# Design review: an antibody Fv against a GatB/YqeY domain-containing protein

The target is a GatB/YqeY domain-containing protein from Coriobacteriia.

Target sequence, possibly a single domain: EVTAQIKRTLKQTNETLEMSEKVGNNAERTENLREQVAVLESLLPQQVSGDELVALVEKTIAELGATSKKDMGRVMGALTAATNGNFDKPAAAKEVGSRLS

Starting Fv, numbered sequentially along each chain: VH: QVQLLQGGAGLLKPSETLSLTCAVYGGSLKDSKFSWIRQPPGKGLEWIGEIESDGNTNYNPSLESRISISVDTSKNQVFLRVRFVTAADTAVYFCSGEFFDEEDYEDINIWGQGTMVTVSS VL: DIVMTQSPLSLPVTPGEPASISCRSSQSLQRSGGFSYLVWYLQKPGQAPHLLIYLGSVRFSGVPGRFSGSGSGTDFTLKISRVEVEDVGVYYCMQELRGPRTFGQGTKLEIK

Structure prediction before any mutation:
């Protein structure tokens, strides 16, 4: 669908940008590619992080009835499902671990 | 890669004690859970019990009086004992483990290869 | 004990066609929210079972997207959108809300 097309285009554009930066002989092209990446990223959902992530962790733990660290994987799996994998996983794991100790 | 490798005796006489091991290789075992499940030939799955890495156990009430599950975290081994076996205990016995991979932040769920246990009549 | 009932028990399919397996529990599998403590396993011939779906609808890492789980409370469905030859085996649902953990009877999926 539209989001999947944007992600594919972003991946291709990033690969081209990476090559342009590596070669380093056309600063205008490199900057145009950076601008294209920024536009494509603005069309995608932001990574869930910060206070939004903390709130989502609290909600997910409550919805699962999670009570111990053995539930860590289930909480992280539910977060992956809720965000389509687009969240700050290290921060989430830390937040979940602190709440289930 | 995390693996569960099973060992133990596969042929028993009635009234003997079944002893099985499940050795865990690779990965972190922090905050993990292990389960024993059995499957009689040609039949479905039966949950025997589970143990967490801290030693906390839950057993199937139908088997509780005859079984024990233990863990040796220093050797990454889980054990199942079933006392007073009969022909009804003939089954493939599986161990299963649940782990959280802190490197990739992913749940890990794996099963051992199974151990066929036959109790002679 | 929570009784898990699967249907059908035998499911012959043609490759490329969809498949649907039902699992019902004698009690709700929800603890406090929108997730159900329901797991789907596949046991391929000669192998140990492996996890497909947990929490009723969450696909386990590495499981193909053609597998999906749905349902809530006591009524659950596993769907395969386009069956492949490698999908043959016995599918089990299991509840993990309460001890003892209990399995359904299994659904044998076969290529006809």
């Amino acid at each position: 669908e539209v989001t999947a097309q944007i992600k594919r285009t972003l991946k291709q554009t990033n690969e081209t940008l990476e090559m342009s930066e590596k070669v380093g002989n056309n600063a205008e092209r490199t900057e145009n590619l950076r601008e294209q990446v920024a536009v494509l990223e603005s069309l995608l959902p932001q990574q869930v992080s910060g206070d939004e992530l903390v709130a989502l962790v609290e909600k997910t733990i409550a919805e699962l009835g999670a009570t111990s660290k053995k539930d860590m994987g289930r909480v992280m799996g539910a977060l992956t499902a809720a965000t389509n994998g687009n969240f700050d996983k290290p921060a989430a794991a830390k937040e979940v671990g602190s709440r289930l100790s | 890669q995390v693996q569960l490798l099973q060992g133990g005796a596969g042929l028993l006489k009635p009234s003997e004690t079944l002893s099985l091991t499940c050795a865990v290789y690779g990965g972190s075992l922090k905050d993990s859970k292990f389960s024993w499940i059995r499957q009689p030939p040609g039949k479905g799955l039966e949950w025997i019990g589970e143990i967490e890495s801290d030693g906390n156990t839950n057993y199937n009430p139908s088997l509780e009086s005859r079984i024990s599950i233990s863990v040796d975290t220093s050797k990454n081994q889980v054990f199942l004992r079933v006392r007073f076996v009969t022909a009804a205990d003939t089954a493939v016995y599986f161990c299963s483990g649940e782990f959280f991979d802190e490197e990739d932040y992913e749940d890990i769920n794996i099963w051992g290869q199974g151990t066929m246990v036959t109790v002679s009549s | 004990d929570i009784v898990m009932t699967q249907s059908p028990l035998s499911l012959p399919v043609t490759p490329g066609e969809p498949a649907s397996i039902s699992c019902r529990s004698s009690q709700s599998l929800q603890r406090s929210g929108g997730f159900s403590y329901l797991v789907w396993y596949l046991q391929k011939p000669g192998q140990a079972p492996h996890l497909l779906i947990y929490l009723g609808s969450v696909r386990f890492s590495g499981v193909p997207g053609r597998f999906s789980g749905s349902g809530s409370g006591t009524d659950f469905t596993l769907k395969i959108s386009r069956v492949e030859v490698e999908d043959v085996g016995v599918y089990y649902c299991m509840q993990e809300l309460r001890g003892p953990r209990t399995f359904g009877q299994g659904t044998k999926l076969e290529i006809k």

All structures and binding effects here are computed and would need experiments to confirm them.

## Step 1: Light-chain Y37→V

With Y37→V in light-chain CDR-L1, the design is predicted to bind worse. The tyrosine hydrogen-bonds to the backbone of target L64, whereas valine makes no steady contact and is probably too short to reach. Light-chain L55 also loses its packing on target R74. The starting design remains the current lead.

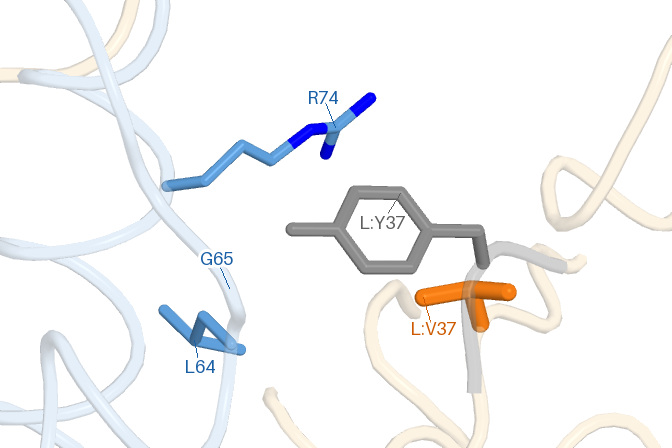
Light-chain Y37→V beside target L64, G65 and R74, with the old side chain gray, the new one orange and the target blue. Throughout, dashed lines are the polar contacts of just the one model drawn; the text counts only contacts that most of the models share.

## Step 2: Light-chain F35→V and Y54→H

Pairing F35→V in CDR-L1 with framework Y54→H lowers predicted binding. F35 lies against target E63, L64 and A78, but valine keeps only L64. Histidine gives up the tyrosine's packing on target R74 and just grazes G77. Both smaller side chains cover less surface, so either could be responsible, and neither is kept.

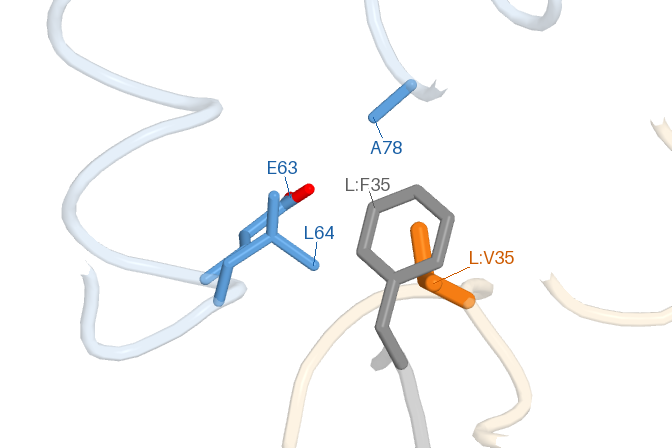
Light-chain F35→V with target E63, L64 and A78.

## Step 3: Heavy-chain E98→W

E98→W in CDR-H3 is predicted to bind better and becomes the current lead. The glutamate's salt bridge with target R74 gives way to tryptophan packing, a plausible gain because a broad aromatic ring suits arginine's flat, charged end.

Nearby, heavy-chain D107 picks up a salt bridge to R74, and heavy-chain K33 no longer sits close to that like charge. Heavy-chain D54 pairs with target K70, and heavy-chain Y105 reaches target M76. The benefit may come partly from these adjustments.

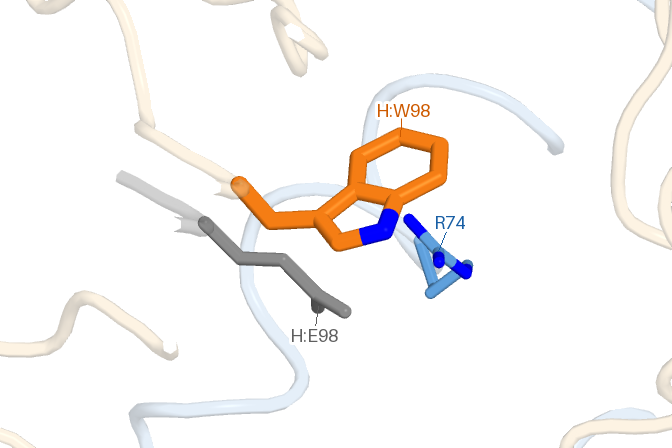
Heavy-chain E98→W with target R74.

## Step 4: Light-chain S32→Y and E96→W

Predicted binding falls sharply with S32→Y in CDR-L1 and E96→W in CDR-L3. Tyrosine packs on target E63, L64 and G65, where serine made only glancing contact. Tryptophan replaces a salt bridge to target R74 with packing, while heavy-chain W98 and D107 lose their hold on that arginine. A second tryptophan may crowd the site, though the tyrosine could also be at fault.

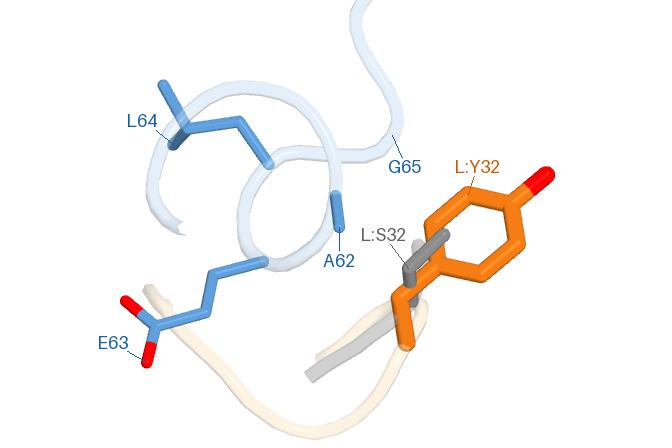
Light-chain S32→Y with target A62, E63, L64 and G65.

## Step 5: Heavy-chain F100→A and light-chain F35→M

Together, heavy-chain F100→A and light-chain F35→M are predicted to bind far worse. In CDR-H3, F100 covers target M72, G73 and M76, and alanine holds none of them. Methionine retains target L64 and A78 but misses E63. Heavy-chain Y105 also leaves target K89 and P90. Removing both rings probably costs substantial nonpolar packing, in shares that cannot be separated.

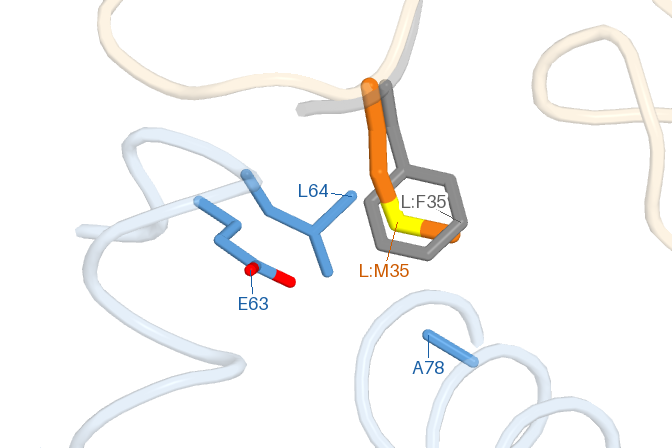
Light-chain F35→M with target E63, L64 and A78.

## Step 6: Light-chain E96→Q

The design carrying E96→Q alone is predicted to bind worse. Glutamine is similar in size but uncharged, and the salt bridge with target R74 dwindles to a faint contact. Heavy-chain W98, heavy-chain D107 and light-chain Y54 also lose their contacts with R74. The glutamate may help position the arginine for its other partners.

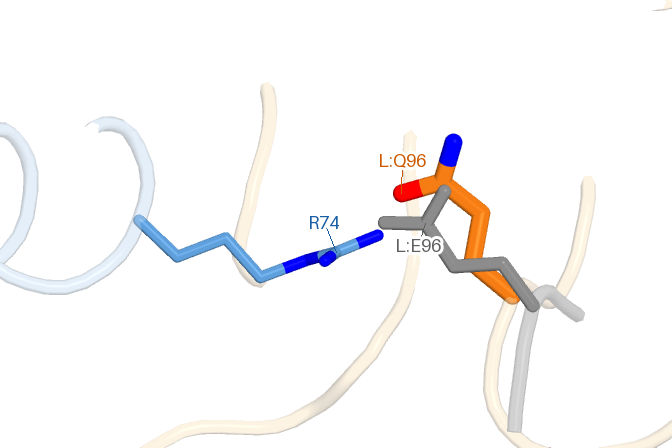
Light-chain E96→Q with target R74.

## Step 7: Heavy-chain K30→R and light-chain E96→D

Heavy-chain K30→R with light-chain E96→D also weakens predicted binding. Position 30, in CDR-H1, has no stable target contact with either residue. Aspartate preserves the salt bridge to target R74, yet the same neighbors lose the arginine as in step 6. Glutamate's length may therefore matter along with its charge, although an indirect effect of R30 is not excluded.

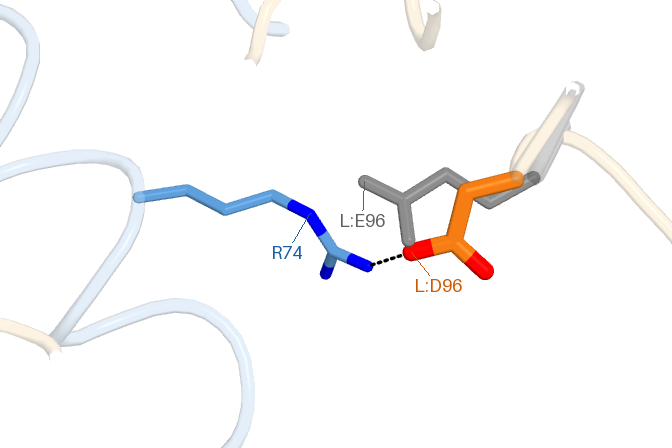
Light-chain E96→D with target R74.

## Step 8: Light-chain R31→F and L55→I

The combination of R31→F in CDR-L1 and L55→I in CDR-L2 is predicted to bind worse. Position 31 shifts its packing from target G65 to L64. Isoleucine keeps target R74 but trades L64 for A78. Light-chain S32 gains backbone hydrogen bonds to the target, while heavy-chain W98 and D107 again lose R74. Disturbance around the arginine may outweigh the gains, and the W98 design stays the current lead.

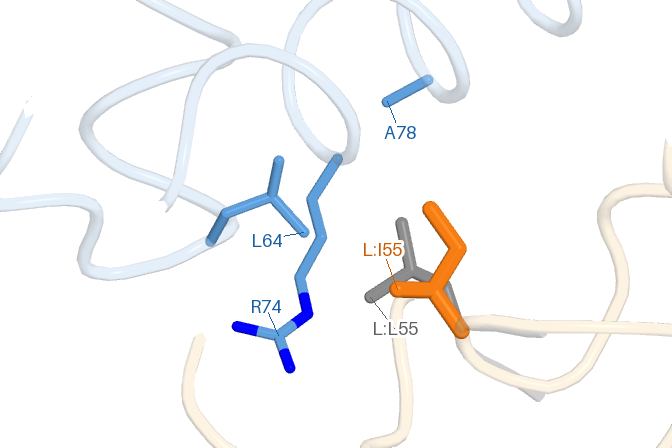
Light-chain L55→I with target L64, R74 and A78.

## Step 9: Heavy-chain D107→T and light-chain V58→H

A large drop in predicted binding follows heavy-chain D107→T and light-chain V58→H. Aspartate packs on target G73 and forms a salt bridge with R74, whereas threonine hydrogen-bonds to the G73 backbone. In CDR-L2, histidine moves from valine's contact at target G77 to T80 and A81. Heavy-chain W98 loses target R74, and heavy-chain Y105 loses target M76. Both substitutions may disturb the fit along this helix.

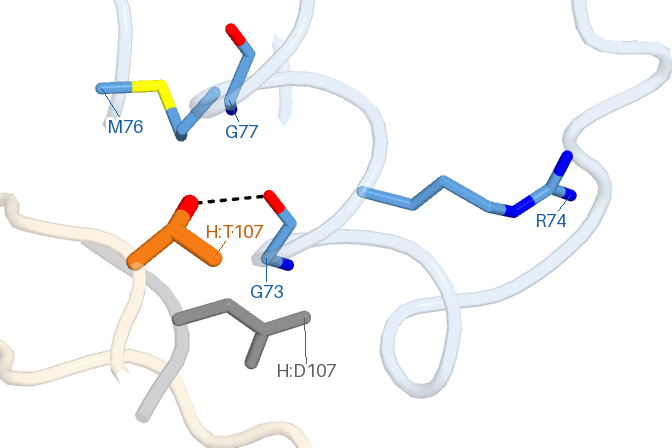
Heavy-chain D107→T with target G73, R74, M76 and G77.

## Step 10: Heavy-chain F100→Y and D107→L

With F100→Y and D107→L in CDR-H3, the design is predicted to bind better, and both carry forward into the current lead. Tyrosine covers target M72, G73 and M76 just as phenylalanine did. Leucine keeps the packing on target G73 without the R74 salt bridge, so that bridge is dispensable here. A nonpolar side chain may suit the exposed helix surface at a glycine, but the contacts neither explain the gain nor assign it to one substitution.

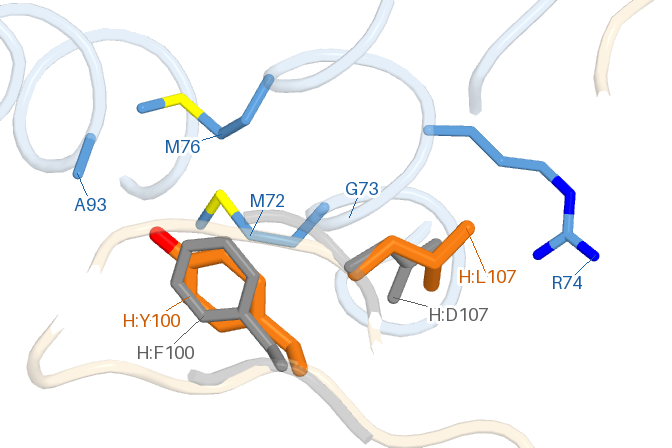
Heavy-chain F100→Y and D107→L with target M72, G73, R74, M76 and A93.

## Step 11: Heavy-chain E52→Y and light-chain Y54→W

Heavy-chain E52→Y combined with light-chain Y54→W is predicted to bind much worse. In CDR-H2, tyrosine still packs on target K70 but cannot form glutamate's salt bridge. Tryptophan keeps target R74 and G77, while neighboring light-chain L55 loses R74. The missing charge pair and the larger ring are both plausible causes.

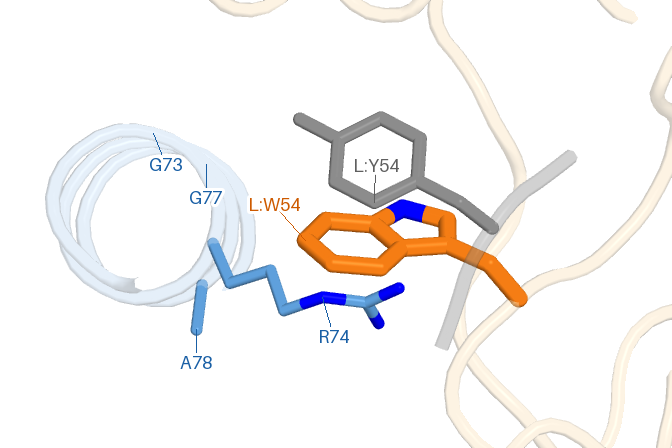
Light-chain Y54→W with target G73, R74, G77 and A78.

## Step 12: Heavy-chain L107→F and light-chain R31→F

Heavy-chain L107→F and light-chain R31→F leave predicted binding about the same. F107 extends leucine's packing from target G73 to R74, and F31 spreads from target G65 onto E63 and L64. However, light-chain E96 loses its R74 salt bridge and light-chain F35 loses target E63. Gains and losses may cancel, and the current lead is unchanged.

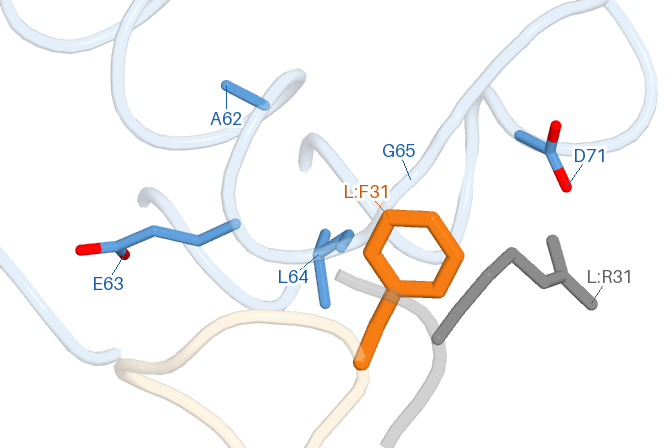
Light-chain R31→F with target A62, E63, L64, G65 and D71.

## Step 13: Light-chain G33→D and F60→D

Introducing G33→D in CDR-L1 and F60→D in CDR-L2 makes predicted binding far worse. Beforehand, G33 brushes target E63 and L64, and F60 has no steady contact. The variant cannot be placed reliably on the target, so its contacts are unknown. Repulsion between D33 and target E63 is one possibility.

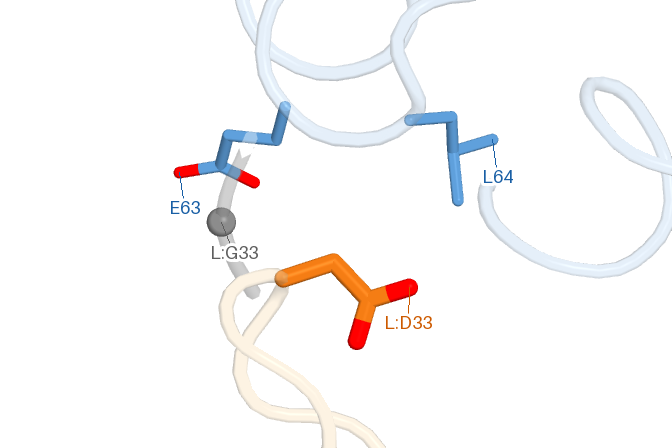
Light-chain G33→D with target E63 and L64.

## Step 14: Light-chain G33→T and F35→Y

G33→T with F35→Y is predicted to bind better, making this the current lead. Threonine only skims target E63, much as glycine did. Tyrosine preserves the ring's packing on target E63, L64 and A78, and the backbones of light-chain G34 and Y35 now hydrogen-bond to the E63 backbone. Since these bonds do not involve the new hydroxyls, the pair may help by adjusting the shape of CDR-L1.

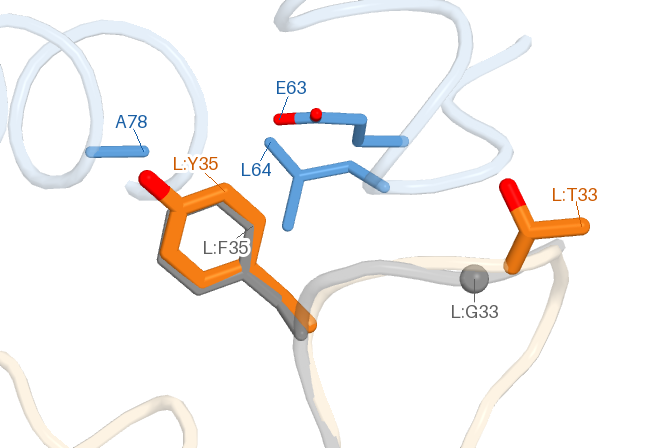
Light-chain F35→Y and G33→T with target E63, L64 and A78.

## Step 15: Light-chain Y37→F and S57→F

Predicted binding is essentially unchanged by Y37→F and S57→F. F37 still packs on target L64 and R74 but lacks the hydrogen bond to the L64 backbone, and light-chain Y35 loses its backbone bond to target E63. In CDR-L2, F57 reaches target A81, where serine had no steady contact. Alongside step 1, this suggests the ring at 37 matters more than its hydroxyl, though F57 may be compensating. Neither substitution is kept.

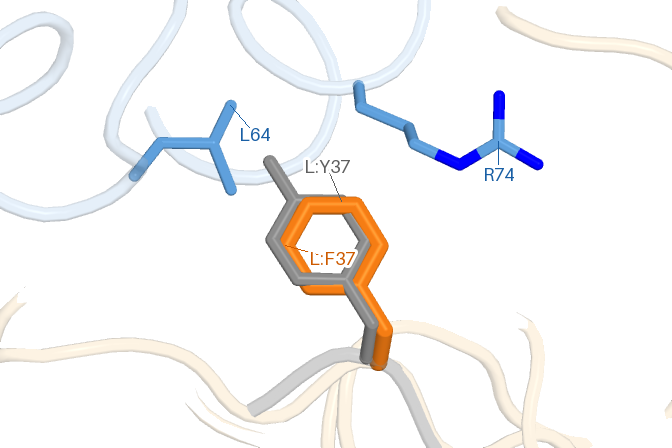
Light-chain Y37→F with target L64 and R74.

## The final design

The best design comes from step 14 and is predicted to bind far better than the start, with a confidently modelled interface. It carries heavy-chain E98→W, F100→Y and D107→L, plus light-chain G33→T and F35→Y.

Final sequences: VH: QVQLLQGGAGLLKPSETLSLTCAVYGGSLKDSKFSWIRQPPGKGLEWIGEIESDGNTNYNPSLESRISISVDTSKNQVFLRVRFVTAADTAVYFCSGWFYDEEDYELINIWGQGTMVTVSS VL: DIVMTQSPLSLPVTPGEPASISCRSSQSLQRSTGYSYLVWYLQKPGQAPHLLIYLGSVRFSGVPGRFSGSGSGTDFTLKISRVEVEDVGVYYCMQELRGPRTFGQGTKLEIK

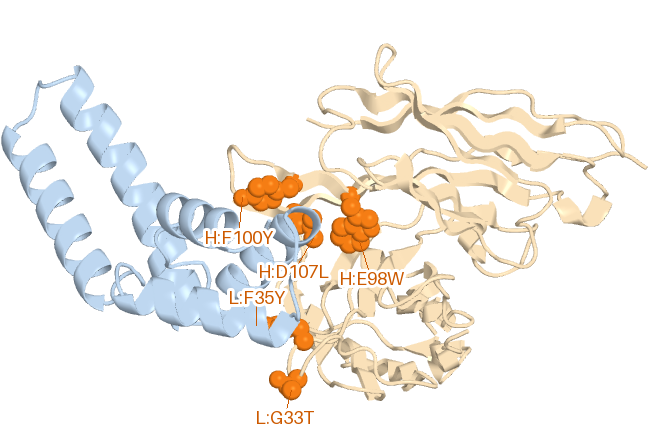
The final complex, with the target pale blue, the binder pale orange and side chains that differ from the start as orange spheres.

## What this target wants

The predictions favor surrounding target R74 with packing from heavy-chain W98 and L107 and light-chain Y37 and L55, plus a salt bridge from light-chain E96. Heavy-chain K33 remains an untested like charge nearby.

They also favor aromatic side chains on the neighboring surfaces: heavy-chain Y100 over target M72, G73 and M76, heavy-chain Y105 over target M76, K89, P90 and A93, and light-chain Y35 and Y37 around target L64. CDR-L1 adds hydrogen bonds to the backbone of target A62 to L64, while heavy-chain E52 supplies an acid for target K70.

The models argue against removing the rings at heavy-chain 100 or light-chain 35 and 37, replacing light-chain E96, or placing aspartates at light-chain 33 and 60 together. Many of these warnings rest on paired substitutions. Added bulk is no guarantee of better predicted binding, especially when it displaces existing contacts with target R74.